# Fitting a minibinder to the protease Prp

How can a small protein cover an oily patch while satisfying the charges around it? That is the problem posed by this site on Prp, a ribosomal processing cysteine protease from Oscillospiraceae. A helical face displays leucines and aromatic rings between acidic side chains, while neighbouring strands and a loop mix positive and negative charges with exposed backbone.

Target sequence: MICADFFRNEHDRLVGFRITGHAGYADYGEDVCCASVSSAVMLTANTVTEAFKIKADVAVEENEIILRLENDSSEEGDKLILGLLTHLYFLAEEFSGRIKVTVRDN

Starting binder: SNRFMEALREGGGDPERIKELLLEVVEEFDPEDDREKFVQGALRALAMYASAKGDKRAFEELADFQNSVEEMSDEEVKERLRELIEELFDN

Structure prediction before any mutation:
């Protein structure tokens, strides 16, 4: 199971996420669900840091991907992470029982 | 064929009308229908509306519902959907 945790601050802005389980590519060609999530997460992280030049701490491990915005008041960062949240929410529908999406306080 | 998504479109950006239509869809749910399809239709429409409004607190509640819905009765599902709709449009 993939667990996608999104963090919001006291102003209802998304400030980061943590993806665990098969977020990385631990096993080649194994799971379309895992590949779909990893691709969307990396696209989002790269868009935040490279396309928008938003300062963020990104950690990529075998079973875990973390992104944290340095500036928790970034409107652009909030919208980019919301795009991922929305996308993974719909992927959880497509891959029933394979993805758990959670939104929680930071 | 997603009646919740049709409600969003028919409401024409009017929150009061959208809320009314969504609640009508919940009340018309027949236990003999595909419960999983009904719940997925609701979650998609409510998530789309919450996303459009940037309402992350609503996403938190939708995610909690999605993660617990399999343990609910049909009546509990309807009650919870009514609550989610009321809260989403109360803000």
């Amino acid at each position: 199971m993939i667990c996608a945790d999104f963090f919001r601050n006291e102003h209802d802005r998304l400030v980061g996420f943590r993806i665990t389980g098969h977020a990385g590519y631990a096993d080649y060609g194994e799971d379309v669900c895992c590949a779909s999530v990893s691709s969307a997460v990396m696209l989002t992280a790269n868009t935040v840091t490279e396309a928008f030049k938003i300062k963020a701490d990104v950690a990529v491990e075998e079973n875990e991907i973390i992104l944290r915005l340095e500036n928790d008041s970034s409107e652009e960062g909030d919208k980019l992470i919301l795009g991922l949240l929305t996308h993974l929410y719909f992927l959880a529908e497509e891959f029933s029982g394979r993805i758990k999406v959670t939104v929680r306080d930071n | 064929s997603n009646r919740f998504m049709e409600a969003l479109r028919e409401g024409g950006g009017d929150p009061e009308r959208i809320k009314e239509l969504l609640l009508e869809v919940v009340e018309e749910f027949d236990p003999e229908d595909d419960r999983e399809k009904f719940v997925q239709g609701a979650l998609r429409a409510l998530a789309m509306y919450a996303s459009a409004k940037g309402d992350k607190r609503a996403f938190e509640e939708l995610a909690d519902f999605q993660n617990s819905v399999e343990e609910m009765s049909d009546e509990e599902v309807k009650e919870r959907l009514r609550e989610l709709i009321e809260e989403l449009f109360d803000n």

The binder has 91 residues and meets the site through its third and fourth helices. Each round introduces mutations into the best design so far, called the parent. All structures and binding outcomes here are computed, not measured.

## Round 1: F59Y

Due to F59Y, the predicted interaction is severely undermined. The binder's Phe59, on helix 4, rests against the target's Leu82, Leu85, Thr86 and Tyr89. With tyrosine, no reliable complex emerges. The added hydroxyl needs both room and a hydrogen-bond partner, and this largely nonpolar patch probably cannot accommodate it. Phe59 stays.

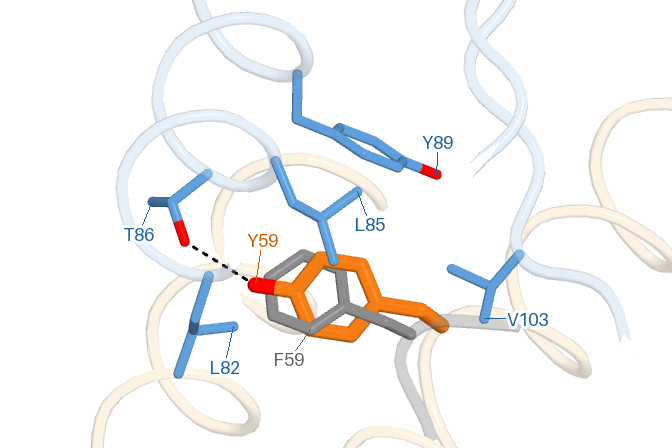
F59Y beside Leu82, Leu85, Thr86 and Tyr89, with the old side chain gray, the new one orange and target residues blue. Here and below, any dashes link polar atoms that lie close in one sampled model; only those that persist from model to model count as bonds in the text.

## Round 2: R44W

Set against the parent, the R44W variant is predicted to be far inferior. Arg44, on binder helix 3, lies against the target's Phe90 and forms a salt bridge with its Glu93. Tryptophan might seem a good neighbour for phenylalanine, but it cannot replace the charge pairing, which may be why the binder's placement becomes uncertain. The mutation is dropped.

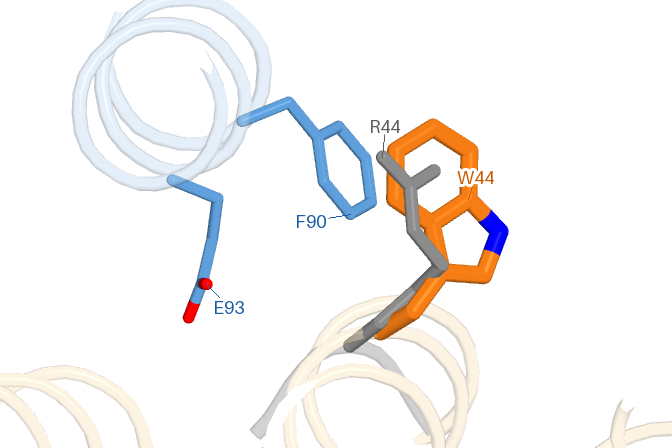
R44W with the target's Phe90 and Glu93.

## Round 3: R57E

With R57E, the binder is likely on par with the parent. Position 57, on helix 4, hydrogen-bonds to the target's Asp12 through its own backbone, so the bond survives the charge reversal. Glutamate adds contact with the target's Arg8, while binder Met48 loses touch with Phe90 and binder Phe59 with Thr86. These changes may offset one another, and Arg57 is retained.

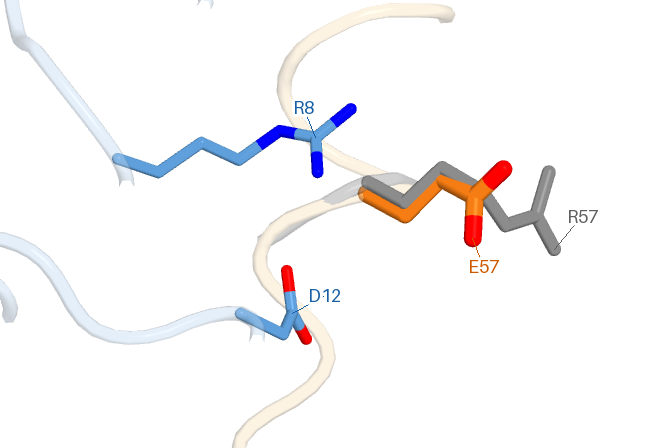
R57E with the target's Arg8 and Asp12.

## Round 4: K56Y

For K56Y, the predicted verdict is a badly impaired binder. Lys56, on helix 4, does several jobs on the target: it exchanges hydrogen bonds with Asp12, leans on Asp12 and Leu14, and pairs with Asp78. A rigid, neutral ring is presumably a poor substitute for a flexible chain with a charged tip. The variant has no dependable binding arrangement, so Lys56 remains.

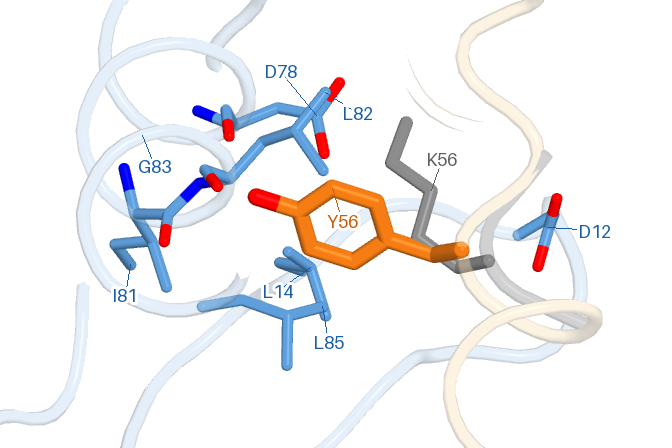
K56Y laid onto the parent's pose, near the target's Asp12, Leu14, Asp78 and Leu82.

## Round 5: E60D

E60D undermines the modelled interaction. Glu60, on binder helix 4, forms a salt bridge with the target's Arg8 and covers Val103, though it sits near the like-charged Asp105. Aspartate, one carbon shorter, loses the bridge and only grazes Thr102 and Val103, suggesting that reach matters. Binder Leu43, Phe59 and Asn67 each lose a contact too. The parent stands.

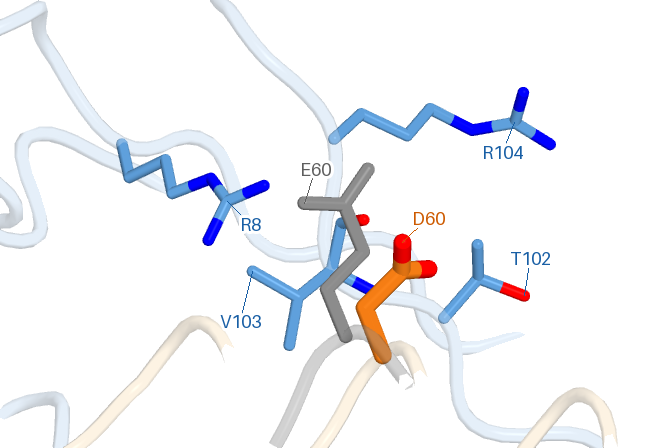
E60D with the target's Arg8, Thr102 and Val103.

## Round 6: E60Q

Compared with the parent, E60Q shows superior predicted binding. Glutamine has glutamate's length without its charge. It still covers the target's Val103 and now hydrogen-bonds to Arg8, while the unfavourable pairing with Asp105 disappears. That relief plausibly outweighs losing the salt bridge and the contact between binder Leu43 and target Tyr89. This variant becomes the parent.

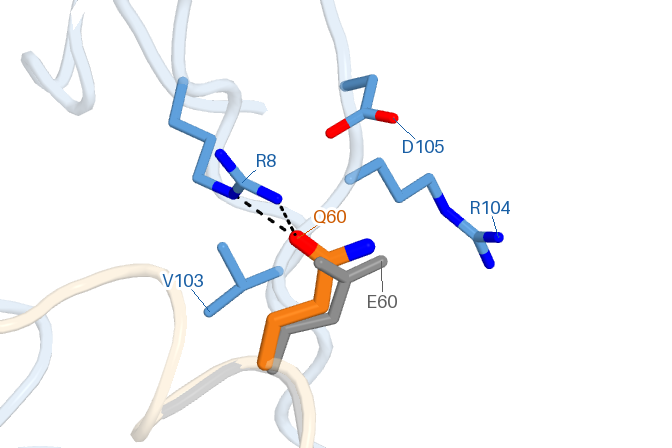
E60Q with the target's Arg8, Val103 and Asp105.

## Round 7: R44T

R44T likely makes a far poorer binder. In this parent, Arg44 contributes its salt bridge to the target's Glu93. Threonine is short, neutral and less suited to a helix, and the complex can no longer be modelled with confidence. Since tryptophan fared similarly, the shared loss of a long, positive side chain is a reasonable explanation. Arg44 is kept.

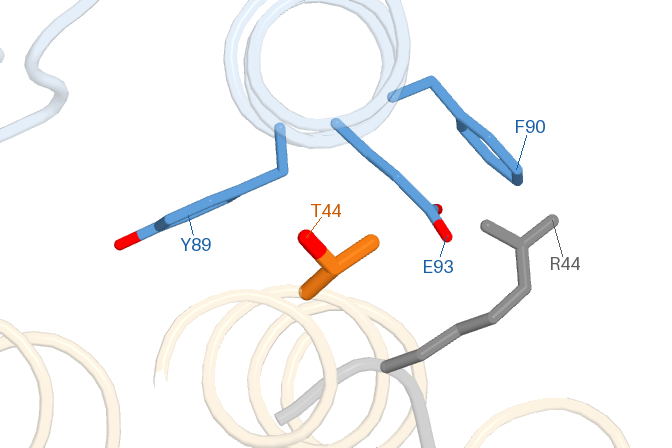
R44T with the target's Tyr89, Phe90 and Glu93.

## Round 8: R44Q+S51Y+K56N

The computed verdict on R44Q+S51Y+K56N is a severely impaired binder. The mutations remove the positive charges that pair with the target's Glu93 and Asp78. They also put a large ring on helix 3 where Ser51 nestles against the target's Thr86 and hydrogen-bonds to it. No trustworthy complex results. Any of the three could be responsible, and none is carried forward.

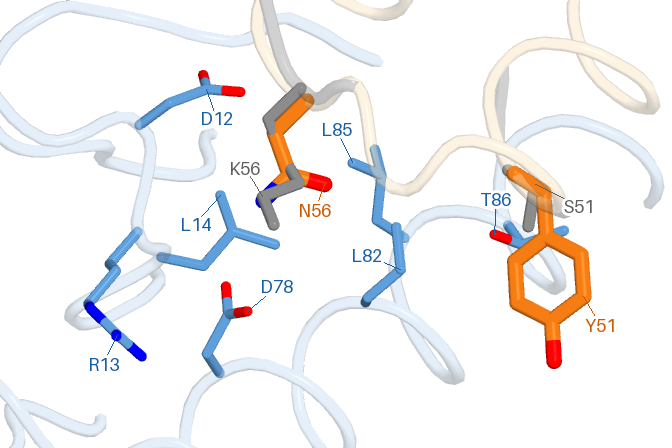
K56N and S51Y laid onto the parent's pose, near the target's Asp12, Asp78, Leu82 and Thr86.

## Round 9: Q66R

Due to Q66R, the predicted interaction is reinforced. Gln66, on binder helix 4, only brushes the target's Tyr89 in this parent. Arginine lies against that residue and hydrogen-bonds to its backbone. The longer chain seems to supply both a packing surface and a donor that can reach the carbonyl. Arg66 joins the parent.

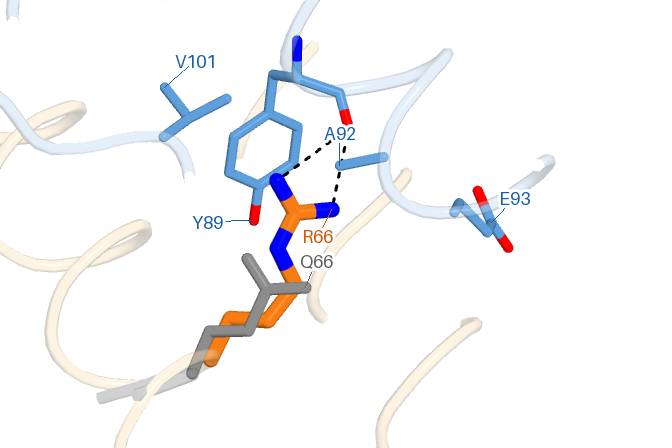
Q66R with the target's Tyr89, Ala92 and Glu93.

## Round 10: M48Q

The M48Q variant is about level with the parent in predicted binding. Met48, on helix 3, lays its nonpolar chain against the target's Phe90, whereas the more polar glutamine makes only glancing contact. This packing apparently contributes little on its own. With nothing gained, Met48 stays.

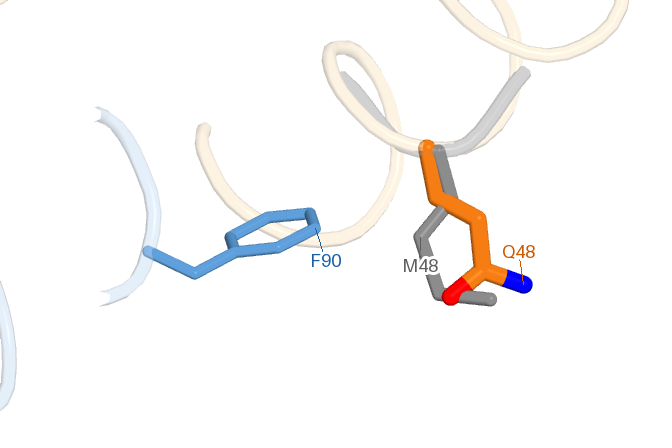
M48Q beside the target's Phe90.

## Round 11: A47G

A47G likely yields a better binder than the parent. Ala47, on helix 3, presses against the target's Tyr89 and Phe90, which glycine scarcely reaches. However, the backbone of binder Leu43 gains a hydrogen bond to Tyr89, and binder Leu62 gains contact with the same residue. Removing a methyl group may let the ring settle between the binder's helices, despite glycine's usual cost to helix stability. Gly47 is adopted.

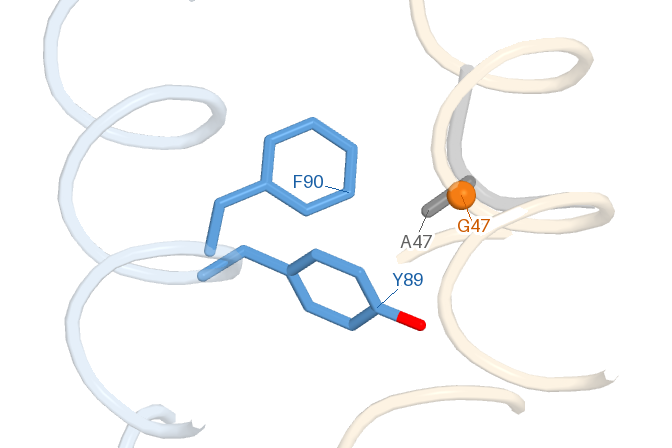
A47G with the target's Tyr89 and Phe90.

## Round 12: G54E

For G54E, the predicted verdict is an equivalent binder. Gly54, in the loop between helices 3 and 4, skims the target's Asp12 and Leu82. Glutamate rests on Leu82 and forms a salt bridge with the target's Lys79, but binder Ser51 loses its hydrogen bond and packing with Thr86. Gain and loss seem to cancel, and the parent is unchanged.

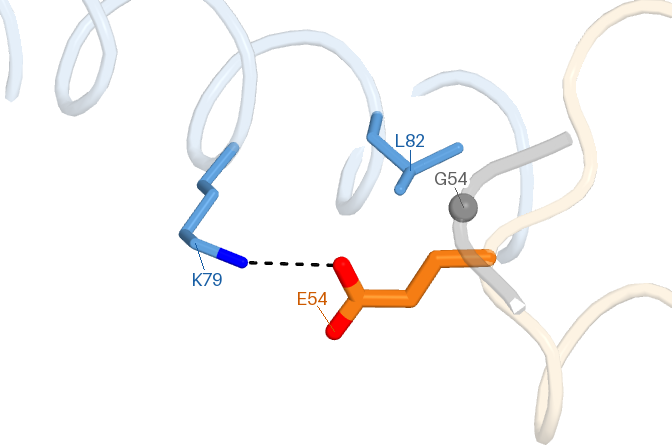
G54E with the target's Lys79 and Leu82.

## Round 13: S51R+F59A+L62M

Under S51R+F59A+L62M, the modelled interaction is deeply undermined. A long, charged chain replaces the serine beside the target's Thr86, alanine removes the ring covering Leu82, Leu85, Thr86 and Tyr89, and methionine alters another contact with Tyr89. The binder finds no convincing position. Crowding and an emptied hydrophobic patch are both plausible causes, but this round cannot separate them. All three mutations are discarded.

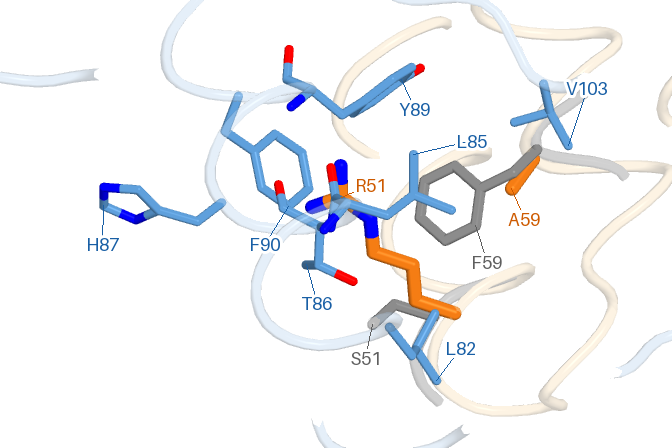
S51R and F59A laid onto the parent's pose, near the target's Leu82, Leu85, Thr86 and Tyr89.

## Round 14: Q60E

Set against the parent, Q60E is inferior in predicted binding. Binder Gln60 now hydrogen-bonds to both the target's Arg8 and the backbone of its Val103. Glutamate restores the Arg8 salt bridge and still covers Val103, but it forfeits the backbone bond and again puts negative charge near Asp105. This reversal supports the reading of round 6, and Gln60 remains.

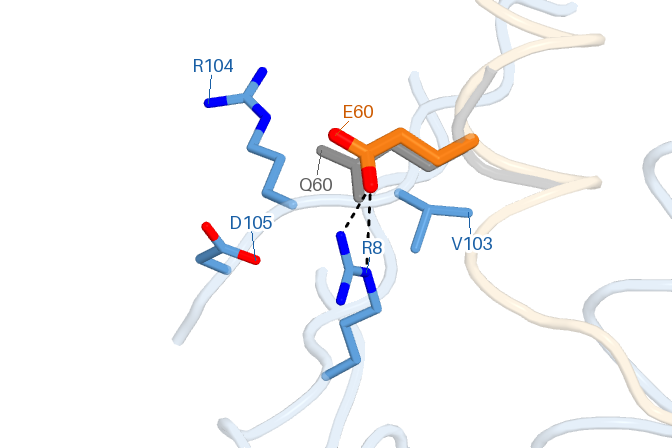
Q60E with the target's Arg8, Val103 and Asp105.

## Round 15: A63T

With A63T, binding is likely comparable to the parent's. Ala63, on helix 4, just reaches the target's Val101, while the branched threonine contacts both Val101 and Tyr89. Perhaps balancing this, three binder-to-target contacts disappear: Met48 with Phe90, Phe59 with Thr86, and the bond from Gln60 to the Val103 backbone. The mutation is set aside.

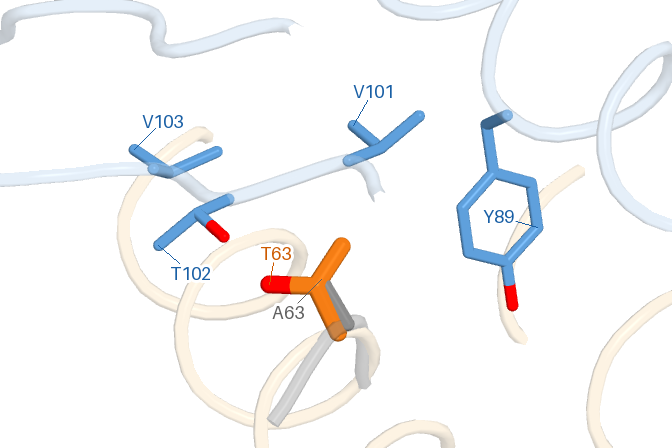
A63T with the target's Tyr89 and Val101.

## Round 16: G54N

The computed verdict on G54N is an impaired binder. Like glutamate at this loop position, asparagine rests on the target's Leu82 and costs binder Ser51 its hold on Thr86. It offers no compensating salt bridge to Lys79, which may explain the difference. Binder Asp55 does move away from the target's like-charged Asp12, apparently without enough benefit. Gly54 stays.

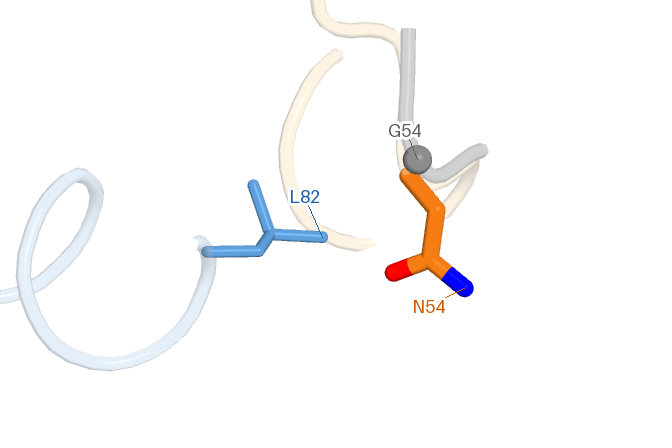
G54N beside the target's Leu82.

## Round 17: L22M+Q40R+A63T

Due to L22M+Q40R+A63T, the predicted interaction is reinforced. On helix 3, Gln40 hardly meets the target's Glu93, whereas Arg40 lies against it and forms a salt bridge. Thr63 again contacts the target's Tyr89 and Val101. Position 22, on helix 2, has no consistent target contact before or after.

Elsewhere, binder Asn67 gains a hydrogen bond to target Thr102, while Phe59 loses Thr86, Gln60 loses its bond to the Val103 backbone, and Leu62 loses Tyr89. Because A63T alone changes little, the new salt bridge is an attractive explanation, but neither Q40R nor L22M is tested separately. All three are carried forward.

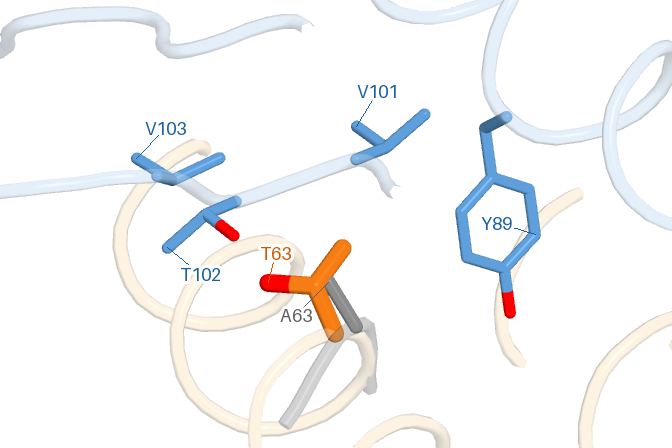
A63T, one of this round's mutations, with the target's Tyr89 and Val101.

## What the target wants

The best design overall carries L22M+Q40R+A47G+E60Q+A63T+Q66R. Its interface is modelled with confidence, and it is predicted to bind far better than the starting design.

Final binder: SNRFMEALREGGGDPERIKELMLEVVEEFDPEDDREKFVRGALRALGMYASAKGDKRAFQELTDFRNSVEEMSDEEVKERLRELIEELFDN

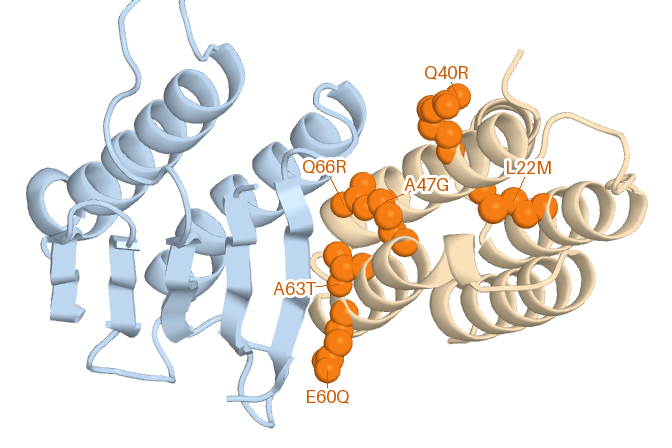
The final complex, with the target pale blue, the binder pale orange and side chains that differ from the start as orange spheres.

At the centre, the predictions favor phenylalanine at binder position 59, against the target's Leu82, Leu85 and Tyr89. Around Tyr89, they favor glycine at binder position 47, apparently to leave room, and arginine at 66 to reach the target's backbone.

At the acidic edges, they favor long, positive side chains on the binder: Lys56 for the target's Asp12 and Asp78, and arginine near Glu93. Arg40 holds that last salt bridge in the final model, although every replacement of Arg44 in earlier parents is strongly disfavored. Along the target's strands, neutral hydrogen bonding suits the site, with binder Gln60 meeting Arg8 and binder Asn67 meeting Val101 and Thr102. Binder positions 48, 57 and 63 tolerate the substitutions tried.

The predictions argue against adding a hydroxyl to the binder's Phe59, putting an acid at 60, removing the positive charge at 44 or 56, and making loop changes that pull Ser51 from the target's Thr86 without compensation. Large residues at 51 are also suspect, though they appear only alongside other mutations.